# Mutating a nanobody against a bacterial Roadblock/LAMTOR2 protein

The target was a Roadblock/LAMTOR2 domain-containing protein from a Xanthomonadales bacterium, and the binder was a 122-residue nanobody.

Target sequence: MSEKDLLVELKRVLNDYLGNVSSTESVFIATLDGHLLLDRSRFEHPLGQVSPMAGSVLGISETLASQLLKQTLQDNIVIMDKNILGLFKVQDKEDSLFFGVICDRLVNLGKMITFAKITTKEINKVLDEQNLM

Starting nanobody: QVQLQESGGGLVQAGGSLRLSCAASGNTDDIDRMGWYRQAPGKERELVAGIIENAGPYYADSVKGRFTISRDNAKNTVYLQMNSLKPEDTAVYYCAVDTLTSPSTQSSYAYWGQGTQVTVSS

Predicted complex (target, then binder):
Amino acid sequence: MSEKDLLVELKRVLNDYLGNVSSTESVFIATLDGHLLLDRSRFEHPLGQVSPMAGSVLGISETLASQLLKQTLQDNIVIMDKNILGLFKVQDKEDSLFFGVICDRLVNLGKMITFAKITTKEINKVLDEQNLM
Amino acid sequence: QVQLQESGGGLVQAGGSLRLSCAASGNTDDIDRMGWYRQAPGKERELVAGIIENAGPYYADSVKGRFTISRDNAKNTVYLQMNSLKPEDTAVYYCAVDTLTSPSTQSSYAYWGQGTQVTVSS
């Protein structure tokens, strides 16, 4: 699979999330060190600034869960007055990528999370096909 | 390369209707996102409506229930039906598209039209 085909497949995966969760404003894929790789948006957000900060939030939350509470971080949800930001690990090992979602504040949270978990599995599937196939 | 041509703008009385068209030409086979934006004098460009492949249409709150976006794939054309127009809808309306293979700069569209003026008199 070429880099062009990879980008196309990941765009389709992100579009599917937008279709399944209609109150979604933006979705993105980024590295934990804050490099934004891909995004799809209904409404504009400053994702170039959001992604490095979101990576830091995820890293601190991982440290809290693992080092202080001796548990595995599942998801990170940031609830604000107008939006909810969700951060979801794409891989189970040393997390180099995460899937980010910005939804309207009134989103059905269960639906947001359920489809985000499906999306991270699809992202992993696409990435595995690139690297192993 | 995608080229966009808007049409259908004009002068209309408040409460009236207009239908904007945006015809896409060139490498149109993989268009996956189309949208309408508007810019009033002294204001920033804002989203009006969009349609994303497999995700359906979406609208700015200010136009919900009054505007309808649609796409004719056979003609590679996107439409904006604008009903119950208000003076606040006065702006230059721009068509924008992305393709699956076009480089995206964050949330921005890769291709833009030249704009068509819509003026709503009170």
């Amino acid at each position: 699979m070429s880099e062009k085909d990879l980008l196309v497949e990941l765009k389709r995966v992100l579009n599917d999330y937008l279709g399944n969760v209609s109150s979604t404003e933006s979705v993105f894929i980024a590295t934990l060190d804050g490099h934004l790789l891909l995004d799809r948006s209904r409404f504009e957000h400053p994702l170039g600034q959001v992604s490095p900060m979101a990576g830091s939030v995820l890293g601190i939350s991982e440290t809290l869960a693992s080092q202080l509470l001796k548990q595995t971080l599942q998801d990170n949800i940031v609830i604000m007055d107008k939006n909810i930001l969700g951060l979801f690990k794409v891989q189970d090992k040393e997390d180099s990528l995460f899937f980010g979602v910005i939804c309207d504040r009134l989103v059905n949270l269960g639906k947001m999370i359920t489809f985000a978990k499906i999306t991270t599995k699809e992202i992993n599937k696409v990435l595995d096909e690139q690297n192993l196939m | 390369q995608v080229q966009l041509q808007e049409s259908g703008g004009g002068l209309v009385q408040a409460g009236g209707s207009l239908r904007l068209s945006c015809a896409a030409s060139g490498n149109t086979d993989d268009i996956d996102r189309m949208g309408w934006y508007r810019q009033a004098p002294g204001k920033e460009r804002e989203l009006v409506a969009g349609i994303i492949e497999n995700a359906g249409p979406y609208y700015a709150d200010s136009v919900k229930g009054r505007f309808t976006i649609s796409r004719d794939n056979a003609k590679n054309t996107v439409y904006l039906q604008m009903n119950s127009l208000k003076p606040e809808d006065t702006a230059v309306y721009y068509c924008a598209v992305d393709t699956l293979t076009s480089p995206s700069t964050q949330s921005s569209y890769a291709y833009w039209g030249q704009g068509t003026q819509v003026t709503v008199s009170s």

Residues are numbered sequentially along each chain, without an antibody numbering scheme. The target site included a helical face from K4 to G19, a strand from L37 to S41, and the following loop from R42 to P46, with L36, L47 and G48 nearby.

At the start, the nanobody's CDR3 lay along the helix, with L100 against target V8, K11 and R12. CDR1 residues D32 and R33 were near target R40, while CDR2 reached target N15, L18 and R42.

All structures, and all verdicts on whether binding rose, fell or held steady, came from computation rather than experiment. Each variant was built on and compared with the reference, the best design up to that point.

## 1. S102→T

S102→T left predicted binding essentially unchanged. Serine at this CDR3 position made a hydrogen bond to target K11 through its backbone, and threonine did the same. A backbone contact needs no particular side chain, which probably explains why the extra methyl group mattered little. The starting design remained the reference.

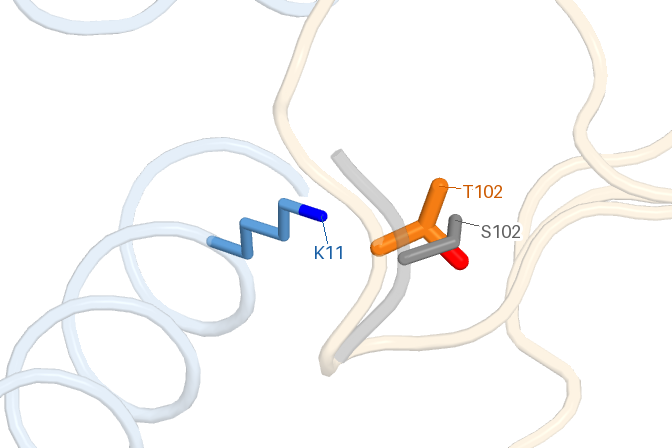
S102→T beside target K11, with the old side chain in gray, the new one in orange and target residues in blue. In every panel, a dashed line is a polar contact in that particular model; some don't hold up in repeat predictions, and the text doesn't count them.

## 2. I52→K + S108→F

I52→K + S108→F was predicted to impair binding severely. I52 in CDR2 had packed against target N15, whereas S108 in CDR3 had no consistent partner. The variant could not be placed reliably on the target. A lysine near target R40 and R42 might have been repelled, but the bulky phenylalanine could also have been responsible. Neither mutation was kept.

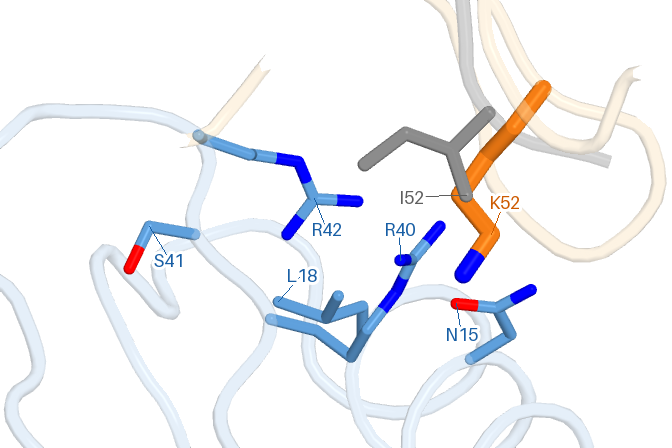
I52→K near target N15, R40 and R42, with the variant laid onto the earlier design's pose.

## 3. Q106→A

Q106→A scored level with the reference. The CDR3 glutamine had only grazed target D39, H45 and L47, and the alanine rested against target S41 instead. The long polar side chain apparently contributed little in this arrangement of the loop. The reference was unchanged.

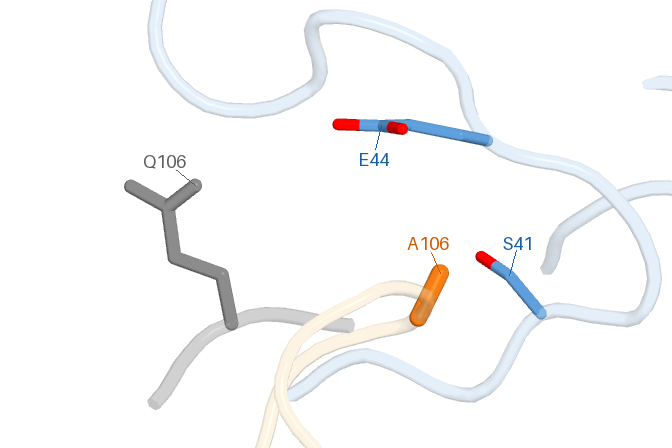
Q106→A near target S41 and E44, with the old binder laid onto the new pose.

## 4. Y58→R + S107→T

With Y58→R + S107→T, predicted affinity fell sharply. Y58 in CDR2 had packed against target R42, and S107 in CDR3 had brushed target E44. No dependable binding pose emerged for the variant. An aromatic ring makes a good partner for arginine, so replacing it with another positive charge was a plausible cause, although the threonine's effect was not separated. The pair was discarded.

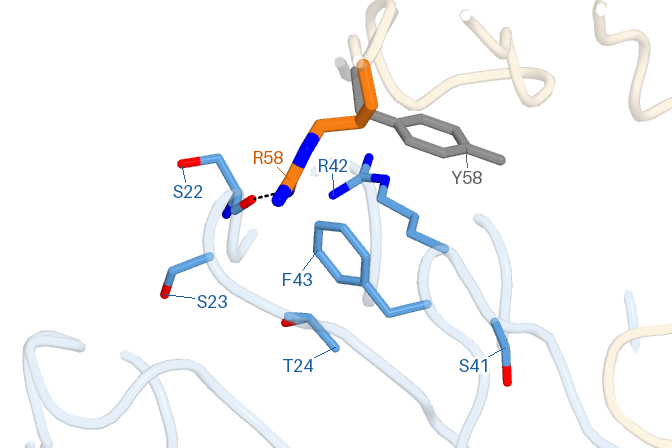
Y58→R near target S41, R42 and F43.

## 5. A55→F + Y58→Q

Predicted binding was weaker with A55→F + Y58→Q, both in CDR2. A55 had packed against target L18 and used its backbone to hydrogen-bond to target R42, while phenylalanine lay against target G19 instead. Q58 still touched R42 and added a hydrogen bond to its backbone.

Other contacts shifted too. Binder D98 gained a salt bridge to target R40, but I52 left target N15, and L100 lost its packing on target V8 and its hydrogen bond to K11. The larger side chain at 55 may have displaced the nanobody, or the tyrosine ring may have been missed. The variant was dropped.

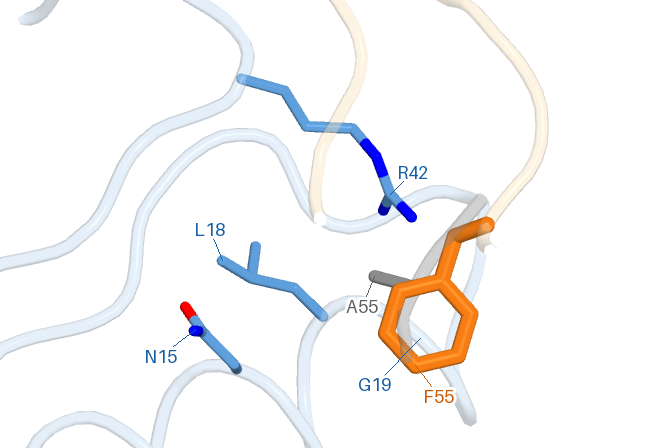
A55→F among target N15, L18, G19 and R42.

## 6. L100→V + S102→I

L100→V + S102→I was expected to reduce affinity. Leucine had spanned target V8, K11 and R12, but the shorter valine reached only V8, and its backbone no longer bonded to K11. I102 also lost the backbone hydrogen bond to K11 that serine had made. Together, the two β-branched residues seemed to loosen CDR3 from the helix, and they were not retained.

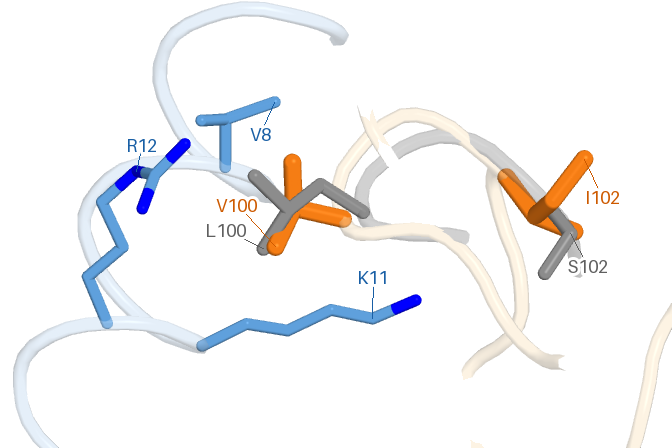
L100→V + S102→I beside target V8, K11 and R12.

## 7. R33→W

R33→W scored far below the reference. The CDR1 arginine had sat close to the like charge of target R40, but it also hydrogen-bonded to the backbone of target S41. Tryptophan removed the repulsion, yet left the nanobody without a convincing pose. Its rigid, bulky ring probably did not fit this polar spot. Arginine stayed in the reference.

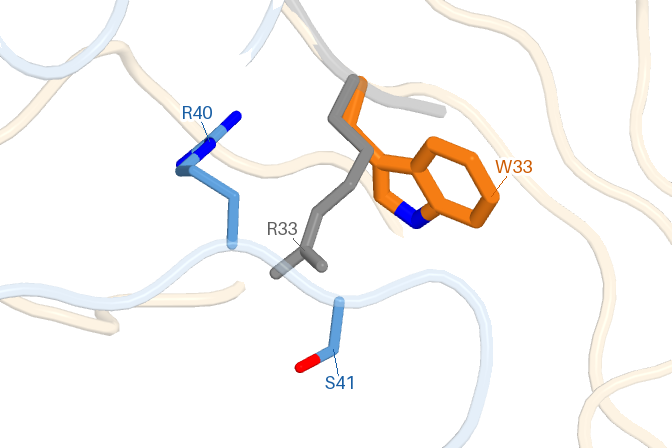
R33→W near target R40 and S41, with the variant laid onto the earlier design's pose.

## 8. Y58→K + S102→Y

Y58→K + S102→Y was predicted to impair binding greatly. The reference had Y58 against target R42 and the S102 backbone bonded to target K11, whereas the variant's position on the target was uncertain. As in variant 4, a positive charge facing R42 was suspect, though a large ring at 102 might also have crowded the helix. Both mutations were set aside.

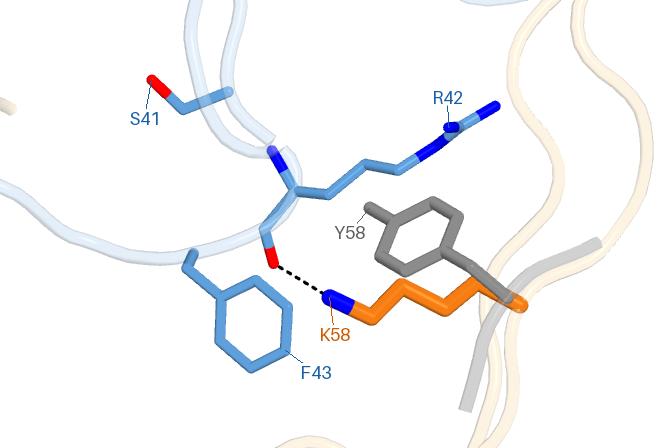
Y58→K near target S41, R42 and F43.

## 9. S107→G

Predicted affinity rose with S107→G. Serine had made only glancing contact with target E44, while glycine formed a backbone hydrogen bond to target D39. Elsewhere, binder D98 gained a salt bridge to target R40, the T99 backbone bonded to that same arginine, and I52 packed against target R42.

Glycine permits backbone shapes that other residues disfavor, and this freedom probably let CDR3 settle against the strand. The variant became the reference.

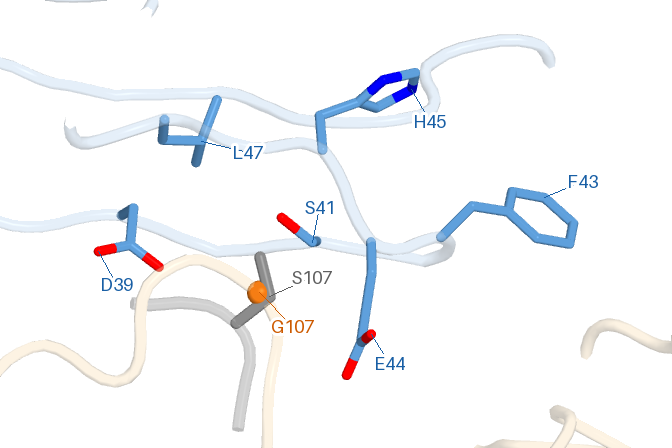
S107→G near target D39, S41, E44 and H45.

## 10. R33→Q + Q106→E

R33→Q + Q106→E was expected to enhance affinity. Q33 kept the hydrogen bond to the target S41 backbone, and it packed against and hydrogen-bonded to target R40, replacing a like-charge encounter with a compatible one.

In the glycine-containing reference, Q106 already touched target L36, D39 and G48. E106 kept those partners and added a bond between its backbone and that of target L47. Framework residues also engaged, with Y37 bonding to the target R42 backbone and R45 forming a salt bridge with target E44. Relief of repulsion at 33 was an appealing explanation, but neither mutation was tested alone. Both entered the reference.

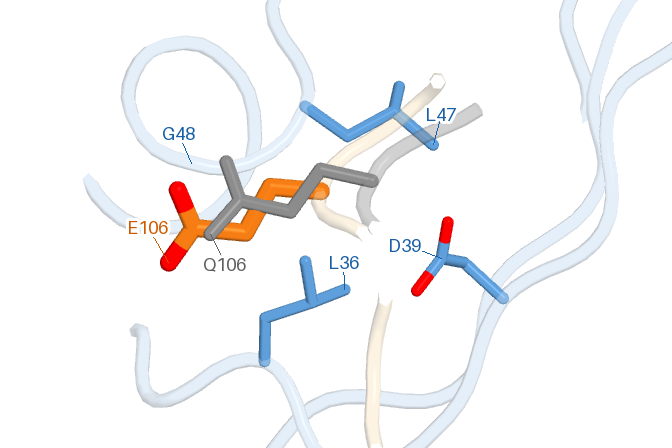
Q106→E among target L36, D39, L47 and G48.

## 11. Y58→F

Y58→F weakened predicted binding. Phenylalanine still packed against target R42, but binder I52 lost its contact with target R40, while E53 gained a salt bridge to target R12. The tyrosine hydroxyl had no evident bonding partner on the target, so the contacts did not fully explain the loss. Tyrosine was retained.

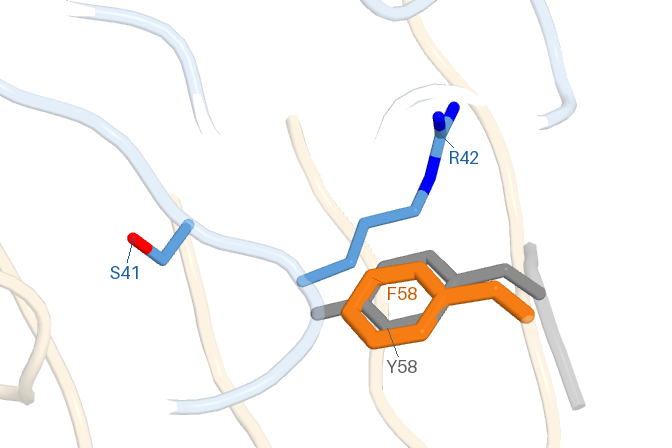
Y58→F beside target S41 and R42.

## 12. Q33→W + G107→R

Predicted binding was much weaker with Q33→W + G107→R. W33 lost the glutamine's contacts with target R40 and S41 and found no stable replacement. R107 reached target E44 and the H45 backbone, but lacked the glycine's bond to target D39. Binder Y37 also lost target R42 and E44.

Tryptophan at 33 had already fared badly alone, and giving up the flexible glycine may have added to the cost. The reference stood.

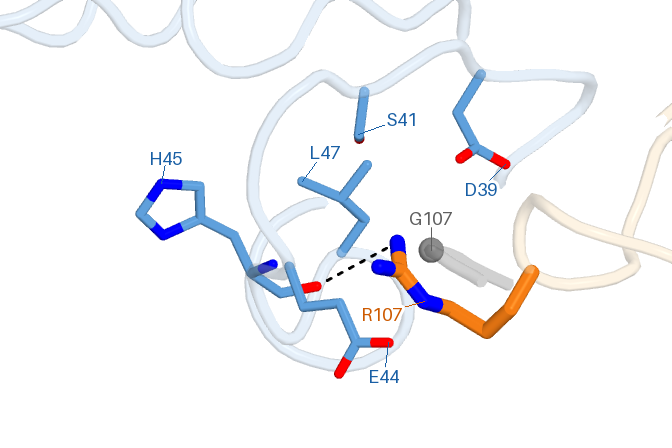
G107→R near target D39, E44 and H45, with the old binder laid onto the new pose.

## 13. Q33→E

Q33→E scored below the reference. Glutamate formed a salt bridge with target R40 but lost the hydrogen bond to the target S41 backbone, and binder S104 slipped off target L36.

Glutamine and arginine can donate a side-chain hydrogen bond, whereas charged glutamate cannot. With binder D32 and D98 already paired with R40, a third acid probably offered too little in return. Glutamine was kept.

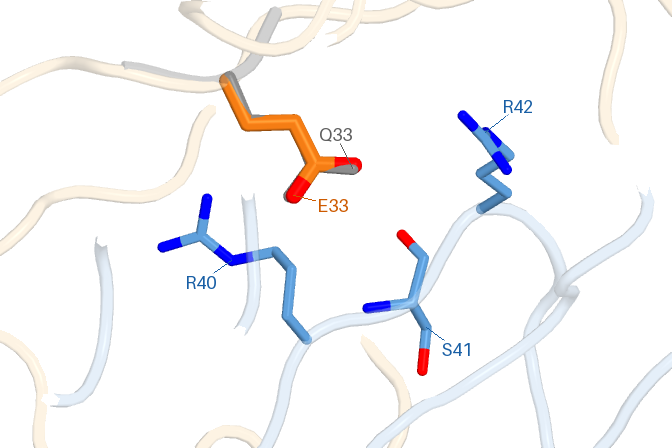
Q33→E beside target R40, S41 and R42.

## 14. L100→Q

L100→Q was predicted to preserve binding. Glutamine kept the packing against target V8 but not that against K11 and R12. Those two contacts therefore appeared dispensable, which also cautioned against blaming variant 6 on lost packing alone. With no clear gain, leucine remained.

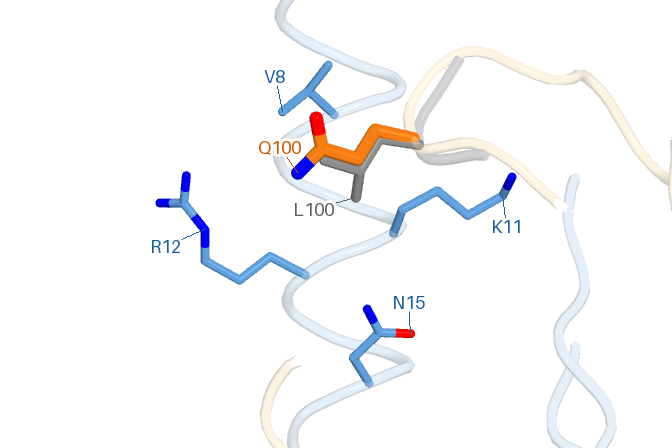
L100→Q beside target V8, K11, R12 and N15.

## 15. N54→G + E106→D

Predicted affinity held steady with N54→G + E106→D. At CDR2 position 54, asparagine and glycine both merely skimmed target G19. The shorter D106 kept only faint contacts where glutamate had packed against target L36 and G48 and bonded to D39 and L47. As in variant 3, position 106 seemed tolerant. The reference did not change.

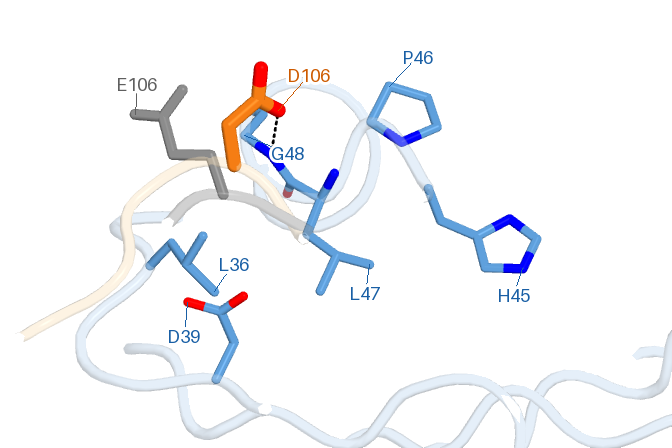
E106→D near target L36, D39, L47 and G48.

## 16. N54→R + P57→T

N54→R + P57→T was predicted to improve binding. Where asparagine had hardly reached the target, R54 formed a salt bridge with target D16 and packed against R12 and N15, despite sharing R12's charge. Backbone hydrogen bonds also formed from binder E53 to target N15 and from A55 to target R42, while a few contacts elsewhere, including that of G107 with target H45, were lost.

Neither proline nor threonine at 57 made steady contact with the target. The arginine offered the more direct explanation, but removing proline could have helped reshape CDR2. The pair was carried into the reference.

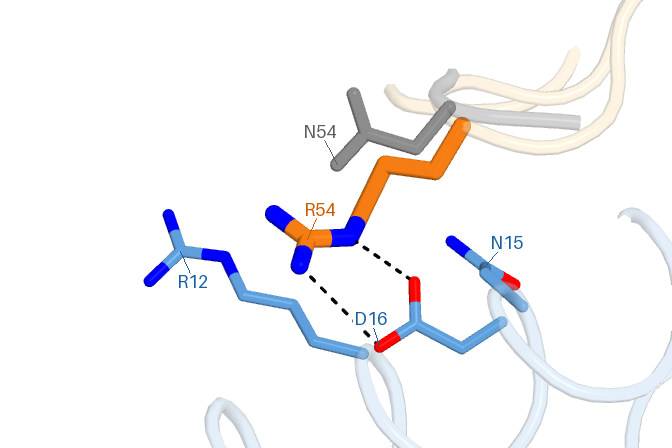
N54→R among target R12, N15 and D16.

## 17. L100→F + S104→P

Predicted affinity fell with L100→F + S104→P. Phenylalanine covered the same target residues as leucine: V8, K11 and R12. S104 in CDR3 had touched target L36 and hydrogen-bonded to D39, whereas proline packed against target L7 and L38. Binder S102 also lost a hydrogen bond to K11. Proline has no hydroxyl and restricts the backbone, so it may have disturbed the loop, though the phenylalanine could have contributed. The pair was not adopted.

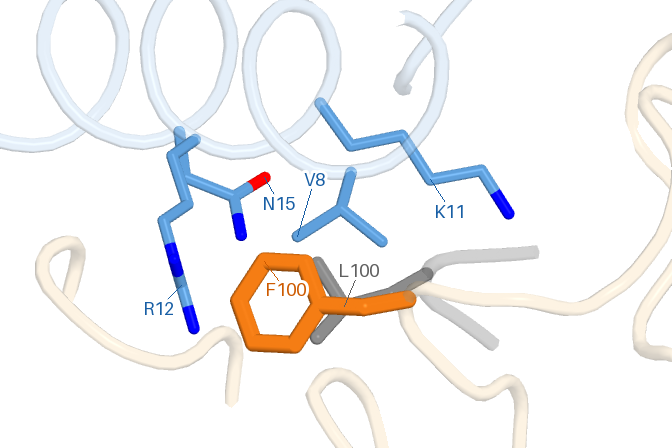
L100→F beside target V8, K11, R12 and N15.

## The resulting design

Variant 16 was the best overall, carrying R33→Q + N54→R + P57→T + Q106→E + S107→G. Its predicted binding was far stronger than that of the starting nanobody, and its interface was modelled with confidence.

Final nanobody: QVQLQESGGGLVQAGGSLRLSCAASGNTDDIDQMGWYRQAPGKERELVAGIIERAGTYYADSVKGRFTISRDNAKNTVYLQMNSLKPEDTAVYYCAVDTLTSPSTEGSYAYWGQGTQVTVSS

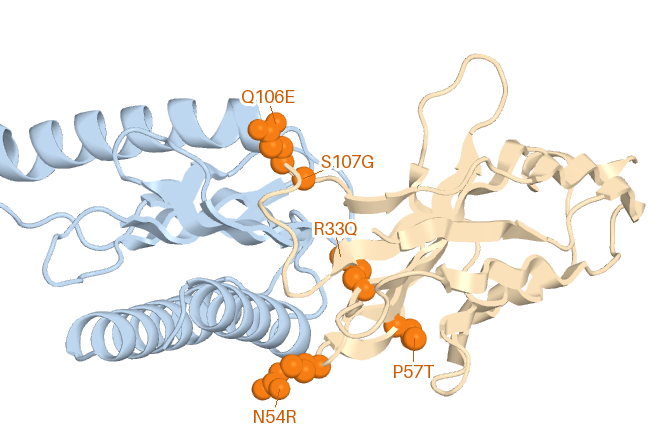
The final complex, with the target in pale blue, the nanobody in pale orange and side chains that differ from the start as orange spheres.

## What the predictions favored

Target R40 was a hub, met by the acidic side chains of binder D32 and D98 and by Q33. The predictions favored a neutral hydrogen-bond donor at 33 that could also reach the target S41 backbone. Glutamate did worse there, and tryptophan much worse.

Target D39 gathered hydrogen bonds from binder residues 104 to 107. Glycine at 107 gave the only gain traceable to a single mutation, and small hydroxyl-bearing residues at 104 and 105 suited this polar stretch. Position 106 tolerated several side chains.

On the helix, the favored design placed a long basic residue at 54 against target D16, a small one at 55 against L18, and leucine at 100 against V8, where glutamine served about as well. Serine or threonine suited 102 beside target K11. On the target loop, tyrosine at 58 was preferred against R42, even over phenylalanine, while framework L47 and R45 met target F43 and E44.

The clearest choice to avoid was tryptophan at 33. Positive charges at 52 or 58, bulky residues at 55 or 102, and proline at 104 were also suspect, although each appeared only alongside another mutation.